# Mutating a minibinder against a Nudix hydrolase

A tryptophan in a loop is the most distinctive residue of this site on the target, a Nudix hydrolase domain-containing protein from Candidatus Cloacimonadota. Much of the remaining site is also made of loops, with some strand and helix.

Target sequence: MKLIYCPQCGTKLVVRKEFVYENPVPVVAGVTFDSRGRILLIRRGIEPAKGLWALPSGFMEMDESPAVSIVREMKEETGLECDVENLIGVYHQKGWRYKSIIVLGYHLKTVGGKIVAGDDAVDVRYFAYDDLPEIPFTSHRHIIEDICYRKNERRDKKN

Starting binder, 63 residues: SRIDVEAMTTAELKALNKRVIPQLWPLTDKGMGGLDPAEQREYDRLMALVERILAELARQAAQ

Predicted starting complex, target first:
């Protein structure tokens, strides 16, 4: 930053160089269970991994909190109305040429709506944990593993 | 060198899919537009294989 002064009044004049911060792109993903403990997945209609099953997910909008973002994404992709129960974790995906993705995984409680595949999802289904399709994103796989491990720990502590 | 999925049992196909999908992870995690040409060719190859595996699993399940 170079400082320059007005020769007439002595007021500070500042030549500013703005730094453009290359931030990771934030993504939200959600896990909700049915009454049998099955996990809701969407079938992707867009690349990458088009045609494969993954968690409902999407980019955060500029003026949304992460919680608002995942509730919106759930409604858009699955038709379900959800409340956030808790954050499961935050996961990093290293992208091309230093571009990074930060995925915030949320545990959600379904409180309404009907399943209707929408937006970039072409199908929506519940899967039993022991019969999950192969998940094509490491962050989604870790989110599922972490919430399922955490639930087992809580049950073990109660017993 | 092409894998013959029609010659595989259901169990072999499921096991193959479990080995192939992790090879996709470094590619799918980068997102669209994040792959160089060699990575794009590998992504296309692996996705084509996964599609063949899943189609054959579906065909066997219908029998």
């Amino acid at each position: 930053m170079k400082l320059i002064y007005c020769p007439q009044c002595g007021t500070k004049l500042v030549v500013r160089k703005e730094f453009v911060y290359e931030n990771p792109v934030p993504v939200v993903a959600g896990v909700t269970f049915d009454s049998r403990g099955r996990i809701l997945l969407i079938r992707r209609g867009i690349e990458p991994a088009k045609g494969l099953w993954a968690l409902p997910s999407g980019f955060m909008e500029m003026d949304e909190s992460p919680a608002v973002s995942i509730v919106r994404e759930m409604k858009e992709e699955t038709g379900l109305e959800c409340d956030v129960e808790n954050l499961i974790g935050v996961y990093h995906q290293k992208g091309w040429r230093y571009k990074s993705i930060i995925v915030l995984g949320y545990h959600l409680k379904t409180v309404g709506g009907k399943i209707v595949a929408g937006d970039d999802a072409v199908d929506v289904r519940y899967f039993a944990y022991d019969d999950l399709p192969e998940i094509p994103f490491t962050s989604h796989r870790h989110i599922i593993e972490d919430i399922c491990y955490r639930k087992n720990e809580r049950r073990d502590k109660k017993n | 060198s092409r894998i013959d999925v029609e010659a595989m049992t259901t169990a072999e196909l499921k096991a193959l899919n479990k080995r192939v999908i992790p090879q996709l992870w470094p590619l799918t995690d980068k997102g669209m537009g994040g792959l160089d040409p060699a990575e794009q060719r590998e992504y296309d190859r692996l996705m084509a294989l996964v599609e063949r595996i899943l189609a054959e699993l579906a065909r066997q399940a219908a029998q």

All structures here, and all gains or losses in binding, are computed rather than measured. Each step makes one mutation in the reference, the best binder so far, and is compared with it.

## 1. What does W25D do in the first helix?

Predicted binding is sharply reduced. The binder's W25 lies against target P136, T138 and R141 and donates a hydrogen bond to the backbone of I135. With aspartate, no reliable bound arrangement emerges, probably because this short, charged side chain can neither cover that surface nor donate the bond.

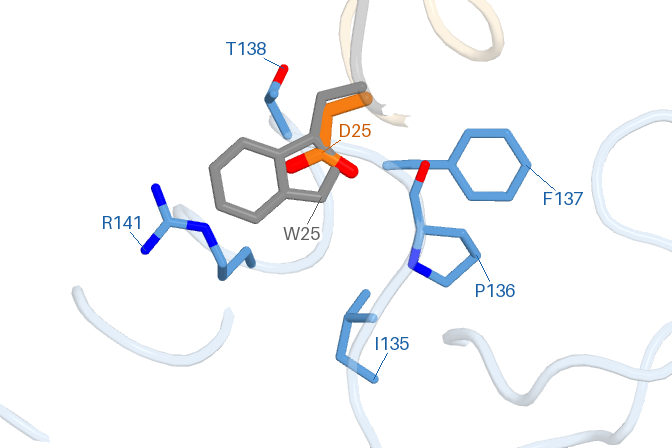
W25D is overlaid on the reference pose near target I135, P136, T138 and R141, with the old side chain gray, the new one orange and target residues blue. These views use one predicted model apiece and draw its polar contacts as dashes; the text goes by what most predictions agree on, which may be fewer bonds.

## 2. How does D29M fare, one turn along?

It is predicted to diminish binding greatly. The binder's D29 hydrogen-bonds to the side chain and backbone of target T138, while its own backbone bonds to target Q93. The variant cannot be placed on the target with confidence. Methionine likely fails to replace the carboxylate as a compact hydrogen-bond acceptor.

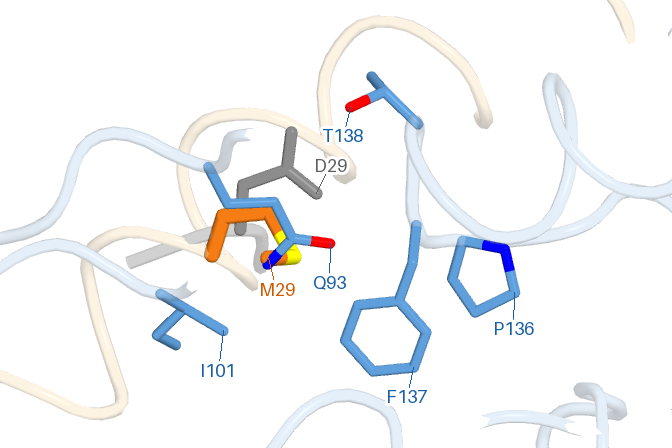
D29M is overlaid on the reference pose beside target Q93, F137 and T138.

## 3. What follows from G34P in the binder's loop?

Predicted affinity increases, and G34P enters the reference. Glycine only grazes target W96, whereas proline rests against it and forms a hydrogen bond to it through the backbone. The binder's M32 also gains contact with target F59. Proline may help by stiffening the loop and offering the tryptophan a nonpolar face.

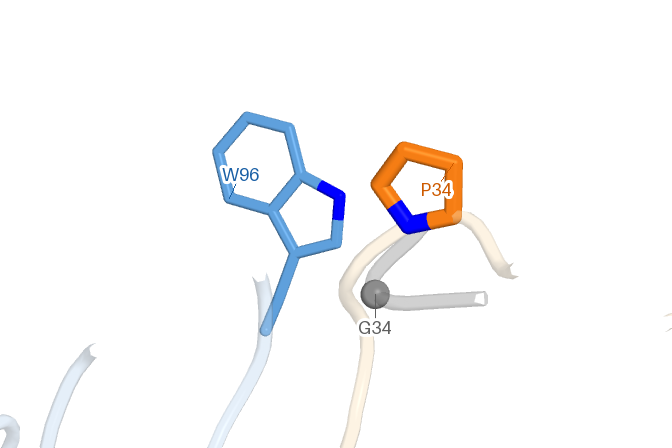
G34P is shown with target W96.

## 4. Where does W25Q lead?

Predicted binding is reduced. Glutamine keeps the hydrogen bond to the backbone of target I135 and still touches P136, but loses contact with T138 and R141. A donor alone seems insufficient, which suggests that tryptophan's broad ring matters too.

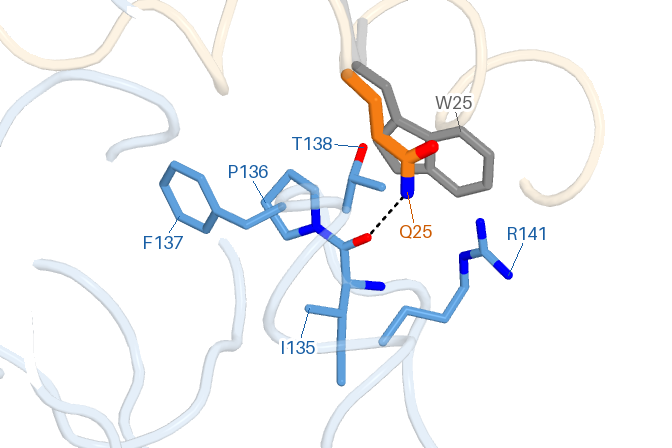
W25Q appears beside target I135, P136, T138 and R141.

## 5. What is the effect of I21F in the first helix?

This mutation is predicted to boost binding and is carried forward. Isoleucine contacts only target E134, while phenylalanine also reaches L52, I135 and P136. The larger ring plausibly buries a nonpolar patch that the shorter, branched side chain leaves uncovered.

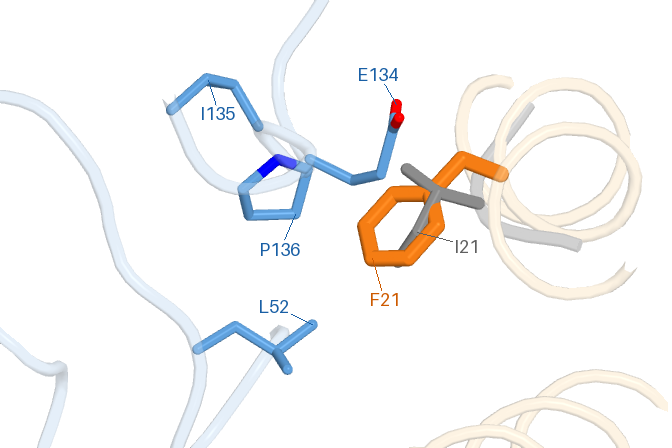
I21F is drawn with target L52, E134, I135 and P136.

## 6. What happens with E39Q in the second helix?

Predicted affinity decreases. The binder's E39 has no consistent contact with the target, and glutamine merely brushes target W96. The mutation removes a negative charge, but the contacts do not explain the loss.

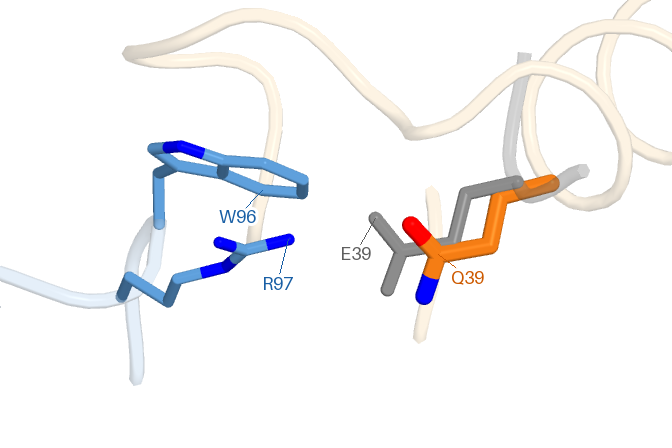
E39Q is shown near target W96 and R97.

## 7. How does the binder respond to M47F?

Its predicted affinity decreases steeply. Either side chain at this second-helix position sits against target A49 and L52, but with phenylalanine the binder's Y43 loses its packing against target E47. A rigid ring may disturb its neighbour where flexible methionine can adapt.

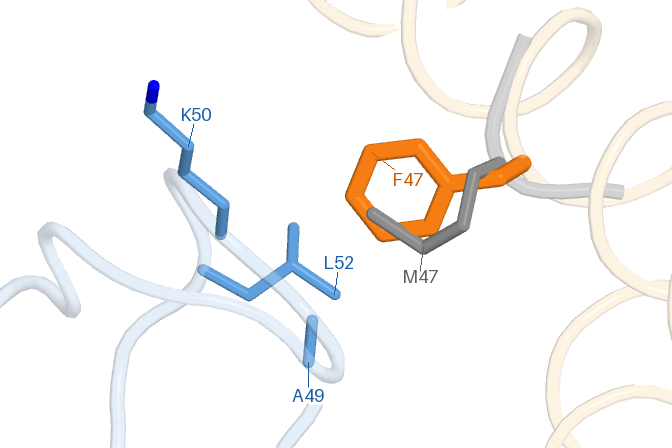
M47F appears with target A49, K50 and L52.

## 8. What does E51H do further along that helix?

Predicted binding is improved, so E51H joins G34P and I21F in the reference. Glutamate makes no lasting contact with the target. Histidine hydrogen-bonds to the backbone of target K50 and lies against target G51. Its flat ring probably suits the exposed backbone around a glycine, and unlike glutamate it can donate a hydrogen bond.

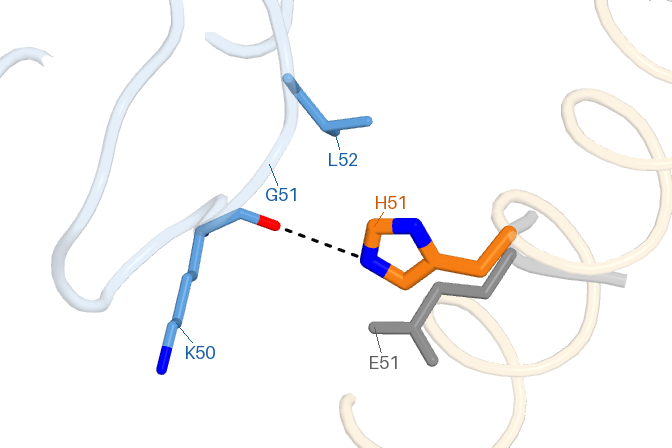
E51H is drawn beside target K50, G51 and L52.

## 9. What comes of P34L in the loop?

Leucine is predicted to diminish binding. It contacts target K99 instead of W96, and the binder's M32 moves from target F59 to E47 and P48. These shifts suggest that the longer side chain seats the loop less favorably.

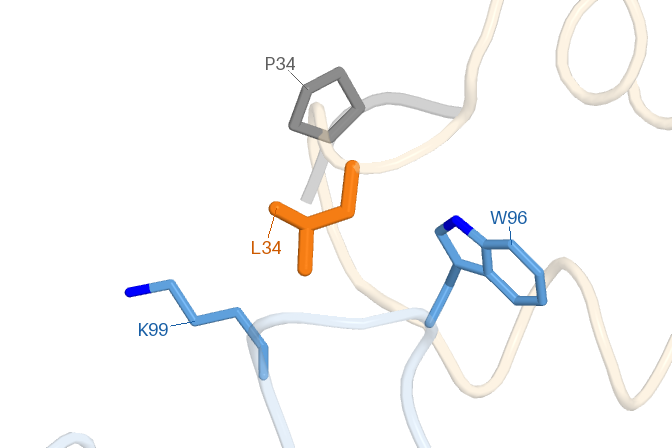
P34L is shown with target W96 and K99.

## 10. How does Y43F play out in the second helix?

Predicted binding is greatly reduced. The binder's Y43 packs against target E47 and hydrogen-bonds to it and to the backbone of A49. Phenylalanine lacks the hydroxyl and hardly meets either residue, while the binder's H51 loses its packing against target G51. The hydroxyl appears to anchor this helix.

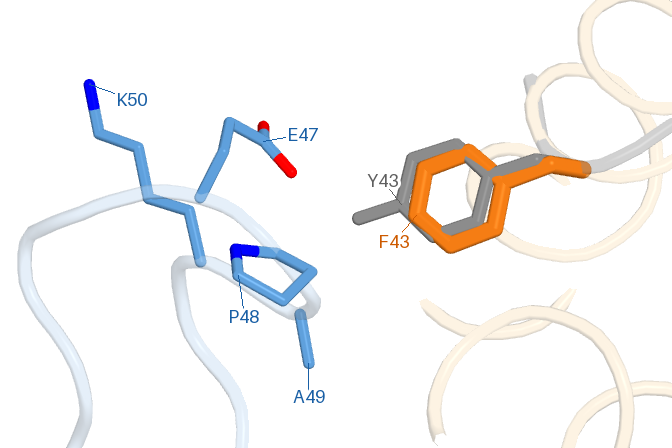
Y43F appears alongside target E47, P48, A49 and K50.

## 11. And Y43R at the same position?

Arginine brings a large decrease in predicted affinity. It makes none of tyrosine's hydrogen bonds and only skims target P48. The binder's W25 also loses contact with target T138, as does its M32 with target F59. Hydrogen-bonding groups apparently help here only when held in the proper geometry.

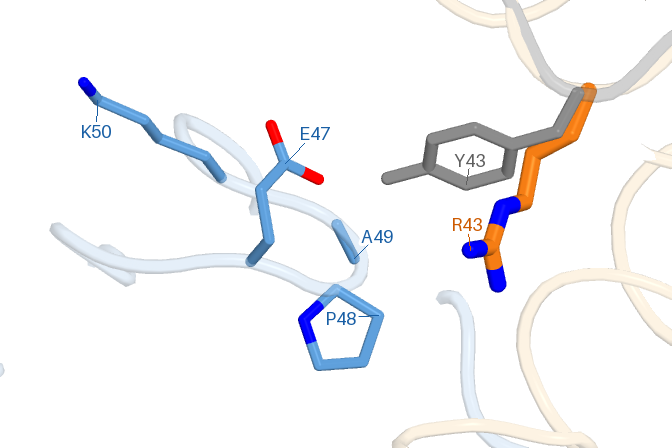
Y43R is drawn with target E47, P48, A49 and K50.

## 12. What happens when P34G restores the original glycine?

Predicted binding is essentially unchanged, and the reference keeps proline. Glycine lightly touches target G95, W96 and R97 in place of proline's packing against W96, and the binder's M32 trades target F59 for E47. Proline's advantage in step 3 may therefore depend on the rest of the binder, though the contacts do not show why.

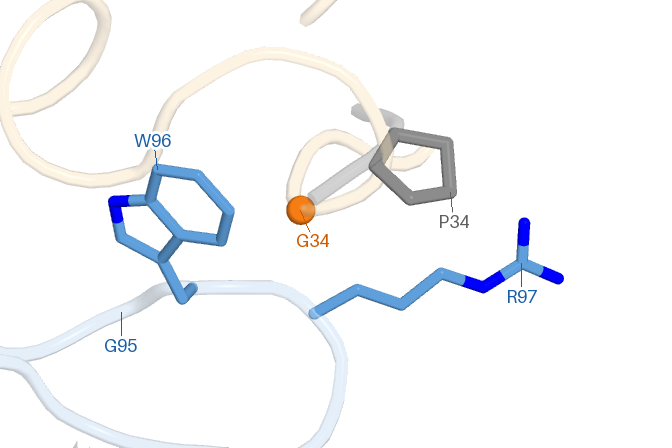
P34G is shown near target G95, W96 and R97.

## 13. What does F21R do in the first helix?

It is predicted to diminish binding severely. Arginine forms a salt bridge with target E134 but gives up L52, I135 and P136. The binder's W25 shifts toward target L52 and E134, losing its bond to the I135 backbone and its contact with T138. The charge pair seems a poor exchange for nonpolar packing and a well-seated tryptophan.

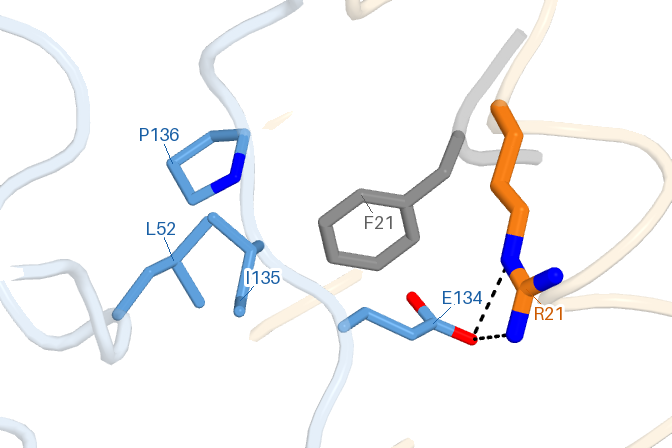
F21R appears with target L52, E134, I135 and P136.

## 14. How does K30F fare near the end of that helix?

Predicted binding is reduced. Lysine makes only glancing contact with target K94, G95, W96 and I101, while phenylalanine settles against G95. Target W96 loses its contact with the binder's P34 and meets the binder's E39 instead. The ring may upset the fit between the loops, although step 12 suggests that losing the proline contact is not explanation enough.

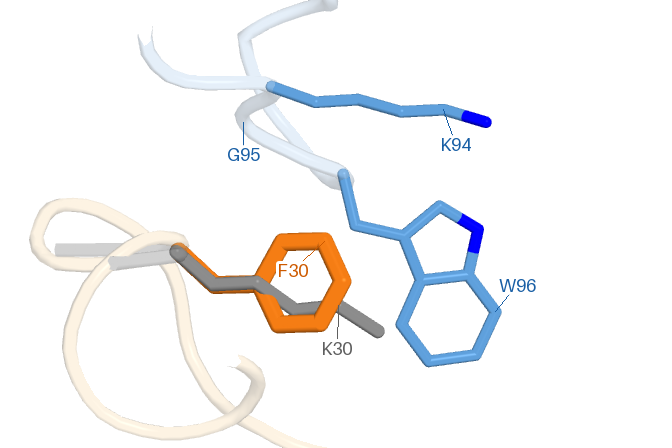
K30F is drawn beside target K94, G95 and W96.

## 15. What is the effect of M32F in the loop?

Predicted affinity stays about level, so methionine remains in the reference. It contacts target F59, whereas phenylalanine also reaches P48, W96 and F137. There appears to be room for a ring, but the contacts leave open why the wider coverage brings no gain.

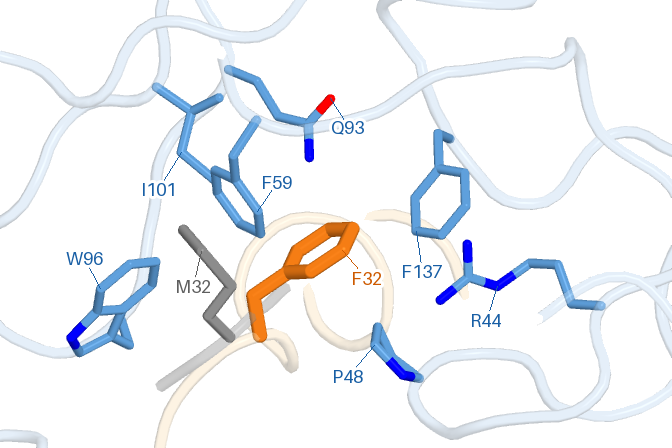
M32F is shown among target P48, F59, W96 and F137.

## 16. Where does F21M lead?

Predicted affinity decreases. Methionine retains contact with target L52, E134 and P136 but misses I135, and the binder's W25 and D29 lose their packing against target T138. A flexible nonpolar chain seems to suit this patch better than arginine, yet less well than an aromatic ring.

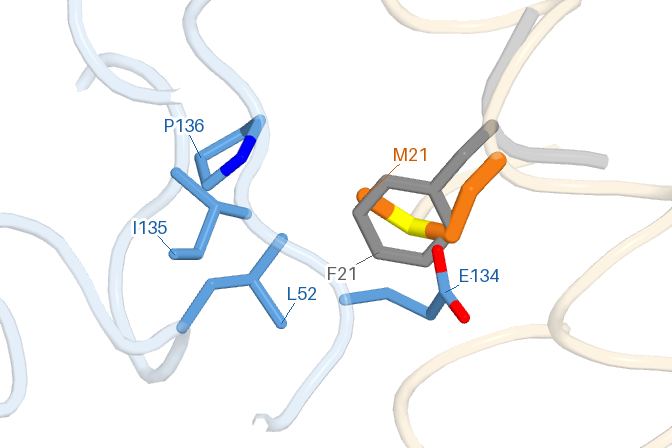
F21M appears beside target L52, E134, I135 and P136.

## The resulting binder

The best design is the reference reached in step 8, I21F/G34P/E51H. Its predicted binding is greatly improved over the start, and its interface is modelled with confidence.

Final sequence: SRIDVEAMTTAELKALNKRVFPQLWPLTDKGMGPLDPAEQREYDRLMALVHRILAELARQAAQ

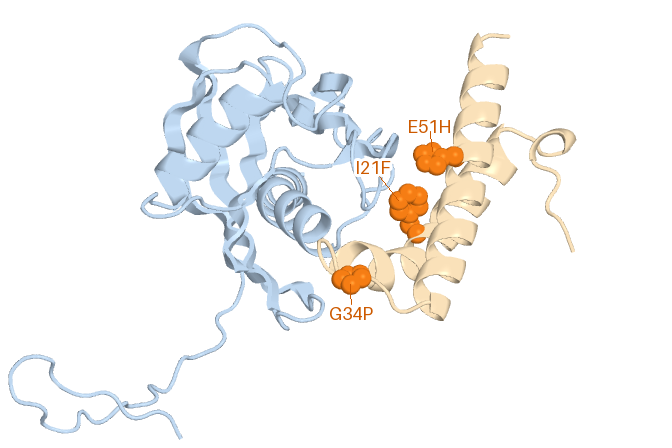
The final complex shows the target in pale blue and the binder in pale orange, with the I21F/G34P/E51H side chains as orange spheres.

## What this target wants from a binder

On the binder's first helix, the predictions favor aromatic side chains over the target's E134–P136 loop. F21 covers the nonpolar patch that extends to target L52, and W25 combines broad packing with a hydrogen bond to the target backbone. D29 supplies a short acceptor for target T138. The binder's T28 bonds to the backbone of target P136, but no step tests it.

On the second helix, they favor tyrosine at 43 for its hydroxyl bonds to target E47 and A49, flexible methionine at 47 against target A49 and L52, and histidine at 51 for the backbone around target K50.

The binder's loop is more tolerant. Methionine and phenylalanine serve about equally at 32, as do proline and glycine at 34 in the final design.

The predictions argue against replacing the aromatics at binder positions 21 and 25 with polar or charged side chains, or removing the hydrogen-bonding groups at 29 and 43. They also disfavor methionine at 21, phenylalanine at 30 or 47, leucine at 34 and glutamine at 39. A new contact is best judged together with what it does to those already in place.